Side-chain replacements in a minibinder against a cyanobacterial peroxiredoxin

The target was a thioredoxin-dependent peroxiredoxin from Cyanophyceae.

Target sequence: MGGEQPPLNQPAPEFTLPSNAGDGKISLADYRGQWVVVYFYPGDFTPGCTLEARRFQQDLPKYRAKNTQILGISTDDVESHTEFCDSEGLKFPLLADSNGKVSKAYGSWLGYSSLRHTYLIDPEGILRERFLGVRPSIHSAEVLAKLDVLQGT

Starting binder sequence: MSELRKEIIKELASDYIAEKFPNLEDDEPYDELEEQLEKKLAEKFTDEELLEYYRKYRDPEVYEVLEEVINQ

In silico complex, binder last:
Amino acid sequence: MGGEQPPLNQPAPEFTLPSNAGDGKISLADYRGQWVVVYFYPGDFTPGCTLEARRFQQDLPKYRAKNTQILGISTDDVESHTEFCDSEGLKFPLLADSNGKVSKAYGSWLGYSSLRHTYLIDPEGILRERFLGVRPSIHSAEVLAKLDVLQGT
Amino acid sequence: MSELRKEIIKELASDYIAEKFPNLEDDEPYDELEEQLEKKLAEKFTDEELLEYYRKYRDPEVYEVLEEVINQ
Repeated sequence: MGGEQPPLNQPAPEFTLPSNAGDGKISLADYRGQWVVVYFYPGDFTPGCTLEARRFQQDLPKYRAKNTQILGISTDDVESHTEFCDSEGLKFPLLADSNGKVSKAYGSWLGYSSLRHTYLIDPEGILRERFLGVRPSIHSAEVLAKLDVLQGT
Repeated sequence: MSELRKEIIKELASDYIAEKFPNLEDDEPYDELEEQLEKKLAEKFTDEELLEYYRKYRDPEVYEVLEEVINQ
């Protein structure tokens, strides 16, 4: 059901999705030159997804200091993402994978929603790490720790 | 057991822990609680019930059902 994840050290699957940020659409390729954390999550407003998003938001200055962009992806539409970001004070983009095509390409699909998976993509668009057993309360911290390793710090 | 059932149980347990114990960060207590919840969900509910609860997991009533089962 979730499919097979893309291989490490290969180009990550590209995407362009509607978003609550930018000019209404965001492409992975827009972020060449930066590290990108692409995190898939089951849905806006659920406790696990809210906790996960809050922890990424709390750590956002650390991600910015590491030249790293956070992108959240779920099947919710842009209106839902806007409400979720406003409600929780989130300052990073959420992207709408309404038909699940991108979630499927990453092997992060559970039939009706995206699985809670996270992917670290380097400045050249190469997939460098996957997190498949995400615990919302500690996830941002573990991603930051992995970024330190991958960035040589 | 099917991979779908396992993933649904994992997500329901994780979501419950996030709701009731958002500051639980230590590995061993978390793993113990997660294992207990996953076992109870697997024992108590059919595949159809788990799928129904997962489809409705944004509905507050789902968390009430989960809490009743877990506290029995």

None of these binders was made or assayed; all structures and effects on binding are computed predictions.

1. The first variant had asparagine in place of Tyr54, a residue of the binder's third helix that lay against target Leu110 and hydrogen-bonded to target Ser113. Predicted binding was about the same, so the starting design remained the incumbent, the best design so far and the basis for the next variant. Asn54 gave up both contacts but formed a hydrogen bond to target Tyr112, which may have compensated.

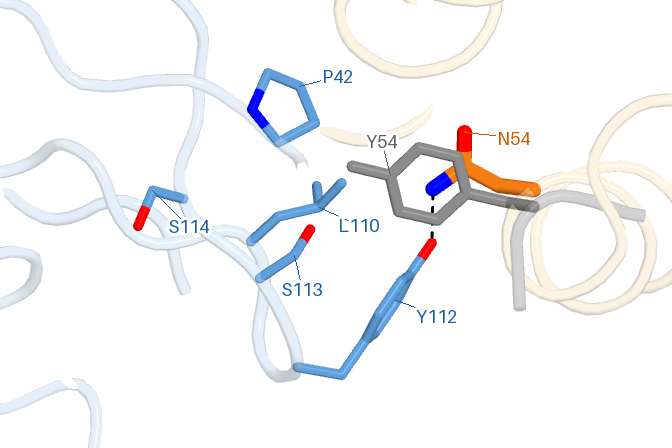
Asparagine (orange) in place of Tyr54 (gray), with target Pro42, Leu110, Tyr112, Ser113 and Ser114 in blue. Here and below, any dashes link polar atoms that lie close in one sampled model; the description keeps to bonds found in a majority of the models.

2. Phenylalanine was put in place of Tyr30, which rested against target Arg135 from the second helix. The replacement had no clear effect on predicted binding. Phe30 kept no stable contact, and the binder shifted, its Glu7 leaving target Leu110 and Leu115 for His117. The two arrangements appeared to be of similar value.

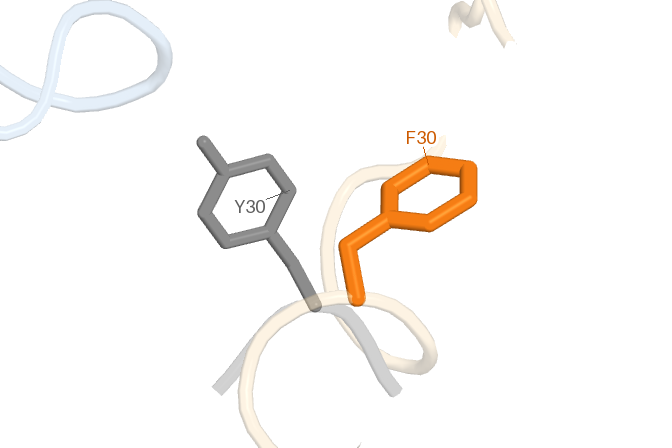
Phenylalanine in place of Tyr30, with the earlier binder superimposed on the new pose and no target residue near enough to show.

3. Aspartate stood in place of Glu11, a first-helix residue that formed a salt bridge with target Arg116. Binding was predicted to hold steady. Asp11 retained the bridge while some contacts elsewhere were exchanged, suggesting that this charge pair could accommodate a side chain one carbon shorter.

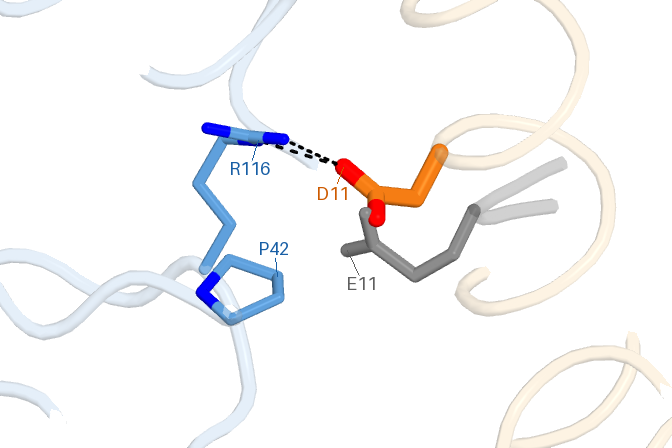
Aspartate in place of Glu11, with target Pro42 and Arg116.

4. Near the start of the first helix, leucine was introduced in place of Glu3, which only grazed target Met1. Computed binding was essentially unchanged. Leu3 found no lasting partner, so its hydrophobic side chain probably had no target surface to cover.

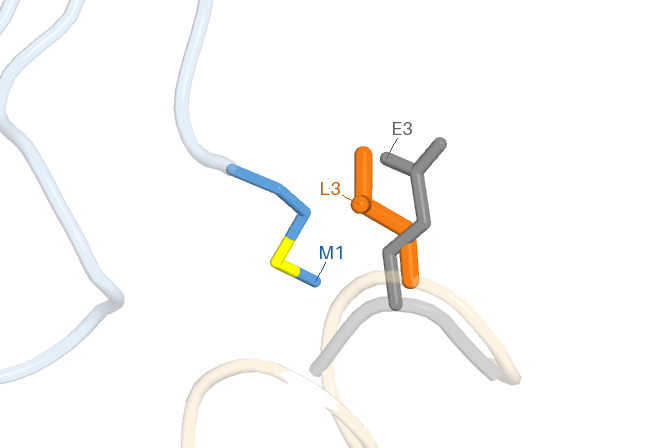
Leucine in place of Glu3, with target Met1.

5. This variant carried phenylalanine in place of Tyr57, a loop residue that contacted target Pro42 and Thr46 and hydrogen-bonded to the backbone of Pro42 and Gly43. It was predicted neither to boost nor to diminish binding. Phe57 lay against all three target residues without the hydrogen bonds, implying that the tyrosine hydroxyl had offered little net benefit.

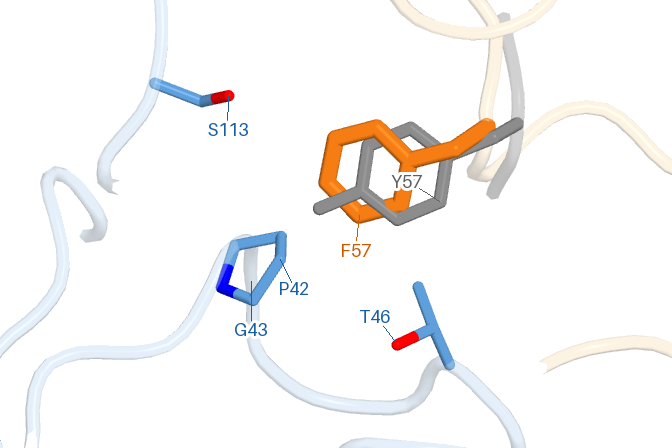
Phenylalanine in place of Tyr57, with target Pro42, Gly43, Thr46 and Ser113.

6. Lysine was tried in place of the binder's Arg55, a third-helix residue that both touched and hydrogen-bonded to target Tyr112. Predicted binding stayed level with that of the incumbent. Lys55 kept the packing but not the hydrogen bond, which was therefore probably dispensable.

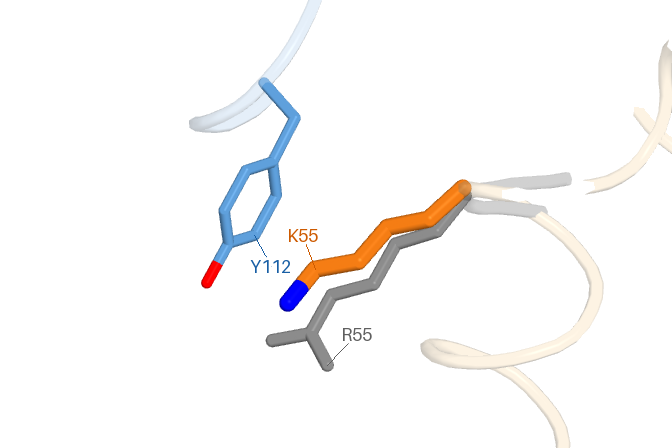
Lysine in place of binder Arg55, with target Tyr112.

7. Two earlier replacements were combined: phenylalanine in place of Tyr30, which met target Arg135, and lysine in place of binder Arg55, which met target Tyr112. Together they left predicted binding much as it was. The binder shifted, with Phe30 disengaged and Lys55 holding Tyr112 through packing and a backbone hydrogen bond. Neither replacement seemed to reinforce the other.

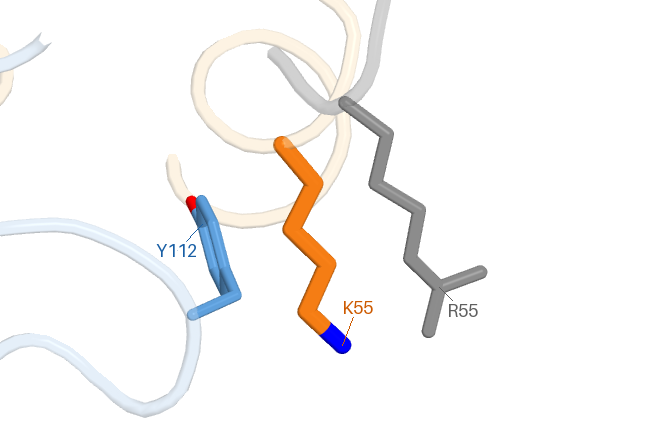
Lysine in place of binder Arg55 in the double variant, with target Tyr112.

8. The first helix received leucine in place of Glu11, the salt-bridge partner of target Arg116, and phenylalanine in place of Ala18, which touched target Pro47. No appreciable change in binding was predicted. In a shifted pose, Leu11 lay against target Pro42 and Arg116, and Phe18 reached target Pro47, Leu51 and Pro136. Added nonpolar contact may have offset the lost salt bridge, although the two effects were not separated.

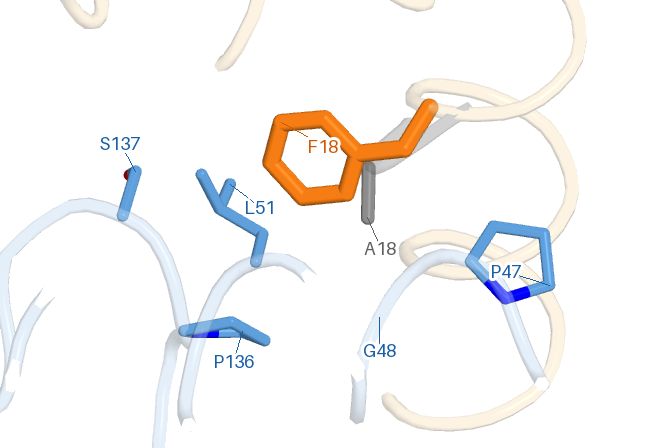
Phenylalanine in place of Ala18, with target Pro47, Gly48, Leu51, Pro136 and Ser137.

9. Leucine in place of Ala18, beside target Pro47, was examined as a single replacement. Modelled binding was comparable to the incumbent's. Leu18 contacted target Leu51 as well as Pro47, but the binder moved and its Asp15 lost contact with Pro47. Extra bulk here apparently redistributed contacts without a net gain.

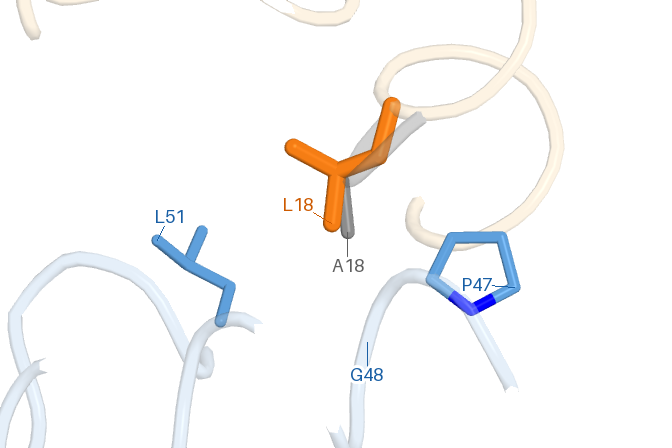
Leucine in place of Ala18, with target Pro47, Gly48 and Leu51.

10. In the loop after the first helix, tyrosine was put in place of Pro22, which sat against target Leu51 and made a backbone hydrogen bond to target Arg55. The prediction was for roughly equal binding. Tyr22 merely brushed target Arg54, and binder Leu24 lost its backbone hydrogen bond to target Ser137. New contacts in the shifted pose, including binder Glu7 with target His117, may have made up the difference.

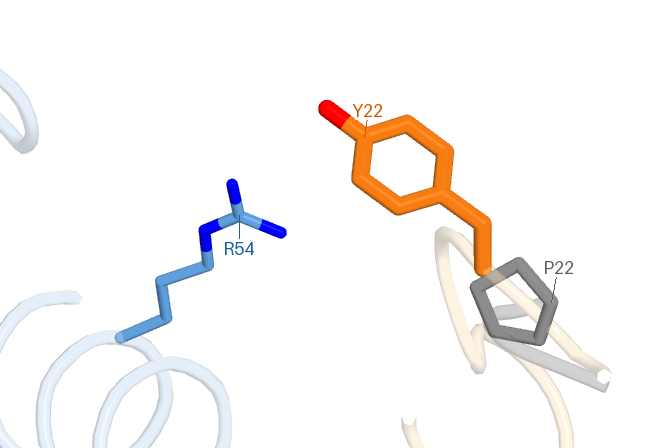
Tyrosine in place of Pro22, with target Arg54 and the earlier binder superimposed on the new pose.

11. This variant had tyrosine in place of Arg58 and aspartate in place of Tyr63. Arg58, in a loop, had contacted target Gly43 and Thr46 and formed a salt bridge with target Asp76, while Tyr63, in the fourth helix, had rested on target Pro47. The pair was predicted to diminish binding and was not kept. The binder could not be placed reliably on the target, so its new contacts were unknown. Removing a positive charge and adding a negative one may have been unfavorable near Asp76, but neither replacement could be blamed alone.

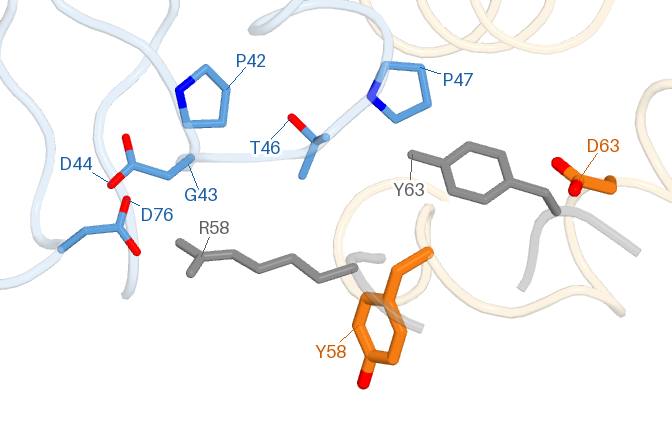
Tyrosine in place of Arg58 and aspartate in place of Tyr63, with target Pro42, Gly43, Asp44, Thr46, Pro47 and Asp76.

12. The second helix received alanine in place of Pro29, which had no consistent target contact, and phenylalanine in place of Tyr30, the neighbor of target Arg135. Predicted binding hardly differed from the incumbent's. Ala29 remained unengaged, while a change of pose brought Phe30 against target Leu51 and Ser137. Binder Pro22 lost its own contact with that leucine, so one nonpolar contact seemed to have substituted for another.

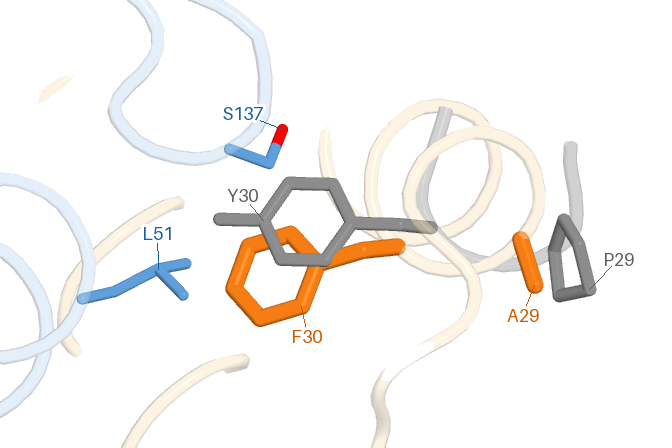
Alanine in place of Pro29 and phenylalanine in place of Tyr30, with target Leu51 and Ser137 and the earlier binder superimposed on the new pose.

13. Histidine stood in place of Tyr63, whose ring met target Pro47. The replacement was predicted to be neutral for binding. His63 made no persistent contact, which suggested that the tyrosine's packing contributed little and that its loss alone did not account for variant 11.

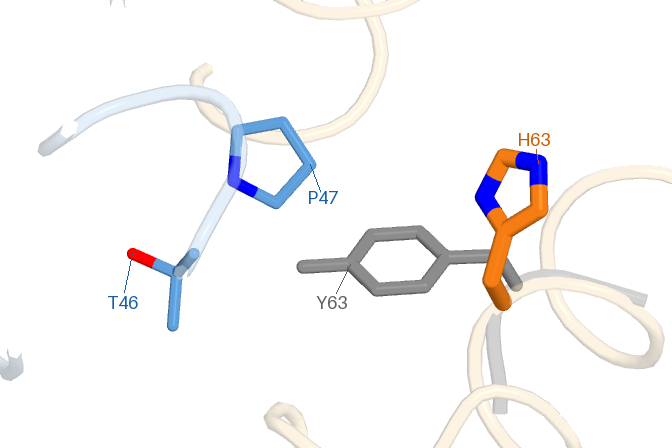
Histidine in place of Tyr63, with target Thr46 and Pro47.

14. Arginine was introduced in place of Tyr57, the loop residue that touched target Pro42 and Thr46 and bonded to the backbone of Pro42 and Gly43. This was predicted to boost binding greatly, and the variant became the incumbent. Arg57 kept the Pro42 hydrogen bond and the Thr46 contact. Its neighbor Arg58 left target Gly43 but gained a hydrogen bond to the backbone of target Asp44 and contact with Phe45, and binder Asp15 formed a salt bridge with target Arg116. Since phenylalanine had made no difference here, a flexible, positively charged side chain may have let the loop settle better than either ring did beside the target's acidic Asp44 and Asp76.

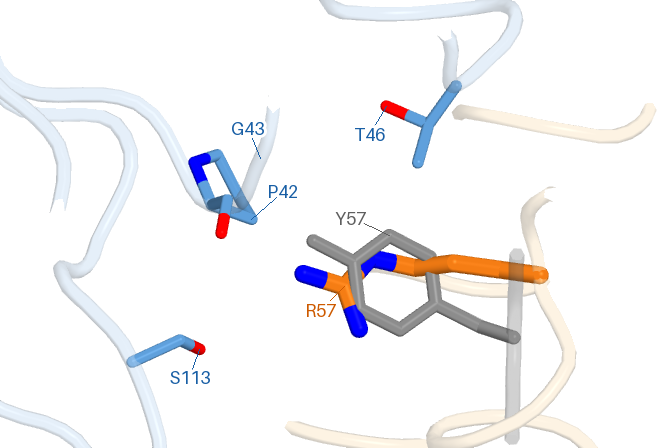
Arginine in place of Tyr57, with target Pro42, Gly43, Thr46 and Ser113.

15. With Arg57 retained, phenylalanine was put in place of Tyr54, which contacted target Leu110 and hydrogen-bonded to target Ser113. Removing the hydroxyl was predicted to diminish binding, and the tyrosine stayed. Phe54 lay against target Leu110 and Tyr112 with no hydrogen bond, and binder Arg58 lost its interactions with target Asp44, Phe45 and Asp76. A polar link from position 54 may help to seat the following loop. That would fit the earlier tolerance of asparagine, which made a hydrogen bond of its own.

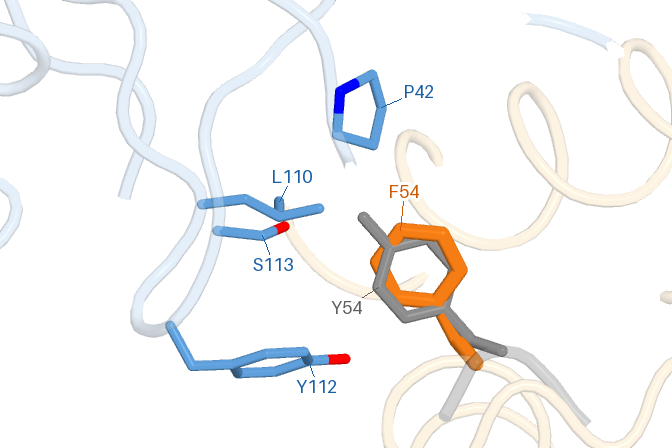
Phenylalanine in place of Tyr54, with target Pro42, Leu110, Tyr112 and Ser113.

16. Glutamate was tried in place of Leu4, a first-helix residue that touched target Met1, Leu110 and Tyr112 in the incumbent. A boost in binding was predicted, and Glu4 was carried forward with Arg57. The glutamate still lay against Tyr112 and now hydrogen-bonded to it, though the other two contacts disappeared. This site probably suited a side chain able to offer the tyrosine both a short nonpolar stem and a polar tip.

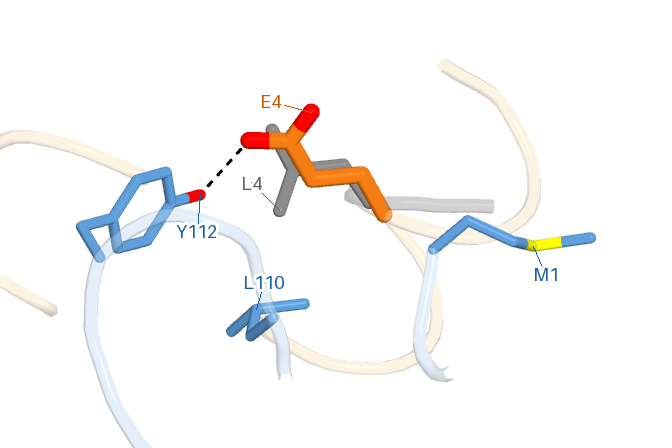
Glutamate in place of Leu4, with target Met1, Leu110 and Tyr112.

17. The next variant paired glutamine in place of Ser14 with proline in place of Asp27. Ser14, in the first helix, had scarcely reached target Arg116 and Pro136, whereas Asp27, early in the second, had formed a salt bridge with target Arg135. The combination was predicted to boost binding and became the incumbent. Gln14 hydrogen-bonded to target Arg116 and the backbone of Val134 and rested against Pro136. Pro27 lost the salt bridge and only skimmed the target, while binder Tyr30 took over from Glu25 in contacting target Ile138. Glutamine's longer reach was a plausible cause, but proline can also stabilize the start of a helix, and neither was examined alone.

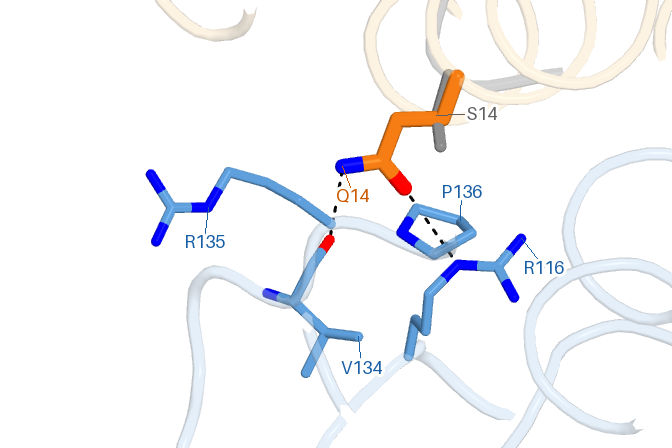
Glutamine in place of Ser14, with target Arg116, Val134, Arg135 and Pro136.

18. Leucine stood in place of Pro22, the loop residue that engaged target Leu51 and, through a backbone hydrogen bond, target Arg55. The replacement was predicted to diminish binding sharply and was dropped. Leu22 contacted target Pro47, Thr50, Leu51 and Arg54, but the bond to Arg55 was gone. Also lost were the hydrogen bonds from binder Gln14 to target Arg116 and from binder Leu24 to target Ser137, and the contact of binder Glu11 with target Pro42. Fitting leucine against this surface may have pulled other parts of the interface out of register. Tyrosine had been tolerated, but it had hardly engaged the surface and was tried in a design lacking Gln14.

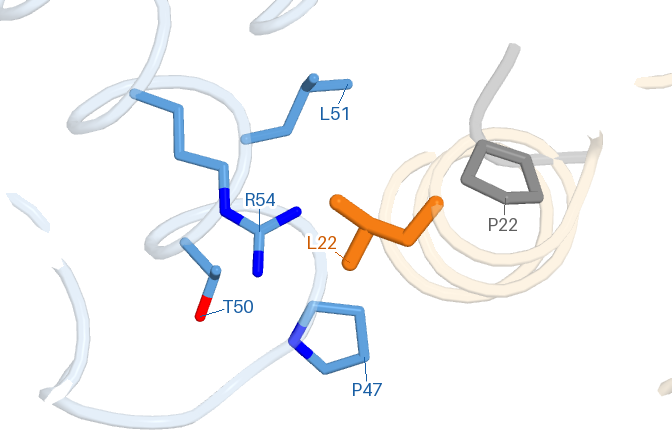
Leucine in place of Pro22, with target Pro47, Thr50, Leu51 and Arg54 and the earlier binder superimposed on the new pose.

19. Methionine was put in place of Tyr63, which still rested on target Pro47. Binding was predicted to remain about the same, and the incumbent was retained. Met63 made only glancing contact with Pro47, and binder Lys10 lost a hydrogen bond to the backbone of target Leu132. As with histidine, the tyrosine's packing appeared to matter little.

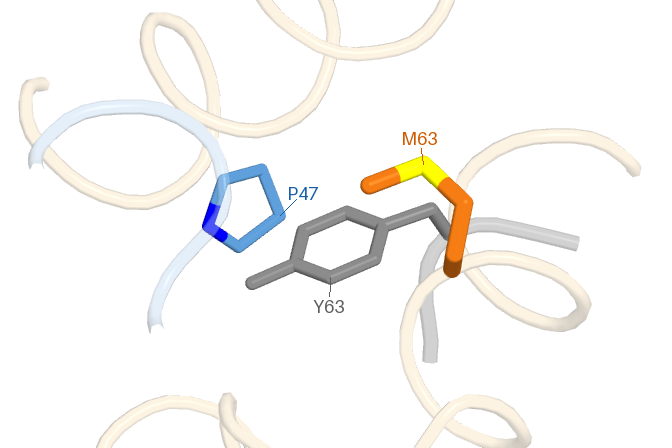
Methionine in place of Tyr63, with target Pro47.

The best design overall was variant 17, with glutamate in place of Leu4, glutamine in place of Ser14, proline in place of Asp27 and arginine in place of Tyr57. Together these were predicted to boost binding greatly over the starting design, and the interface was modelled with confidence.

Final binder sequence: MSEERKEIIKELAQDYIAEKFPNLEDPEPYDELEEQLEKKLAEKFTDEELLEYYRKRRDPEVYEVLEEVINQ

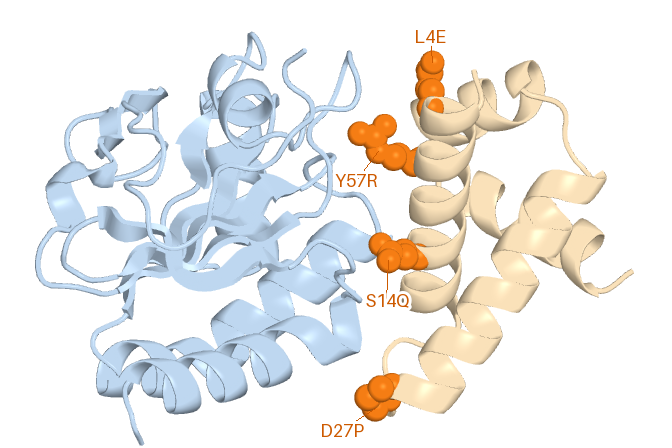
The final complex, with the target in pale blue, the binder in pale orange and the side chains that differ from the start as orange spheres.

The predictions favored a binder that met the target's loops with polar side chains of sufficient reach. The largest gain came from arginine at binder position 57, which in the final model lay against target Thr46 while binder Arg58 engaged target Asp44, Phe45, Thr46 and Asp76. The target's loop from Leu110 to Ser113 was best served by residues that both packed and hydrogen-bonded, namely binder Glu4 and Tyr54. Glutamine at position 14, favored together with proline at 27, spanned target Arg116, Val134 and Pro136. Around these, the binder's acidic Glu11, Glu25 and Asp31 paired with target Arg116, Arg55 and Arg135, respectively, and its Asp15, Ala18, Glu19 and Pro22 covered the target patch formed by Pro47 and Leu51, although several of these positions were never varied.

The predictions argued against leucine at position 22, against a side chain unable to hydrogen-bond at 54, as judged from phenylalanine, and against combining tyrosine at 58 with aspartate at 63. Larger hydrophobic residues at position 18 brought no predicted benefit, and the single replacements tried at binder positions 3, 11, 30, 55 and 63 were neutral. On the whole, the models favored preserving and extending the polar contacts over adding nonpolar bulk.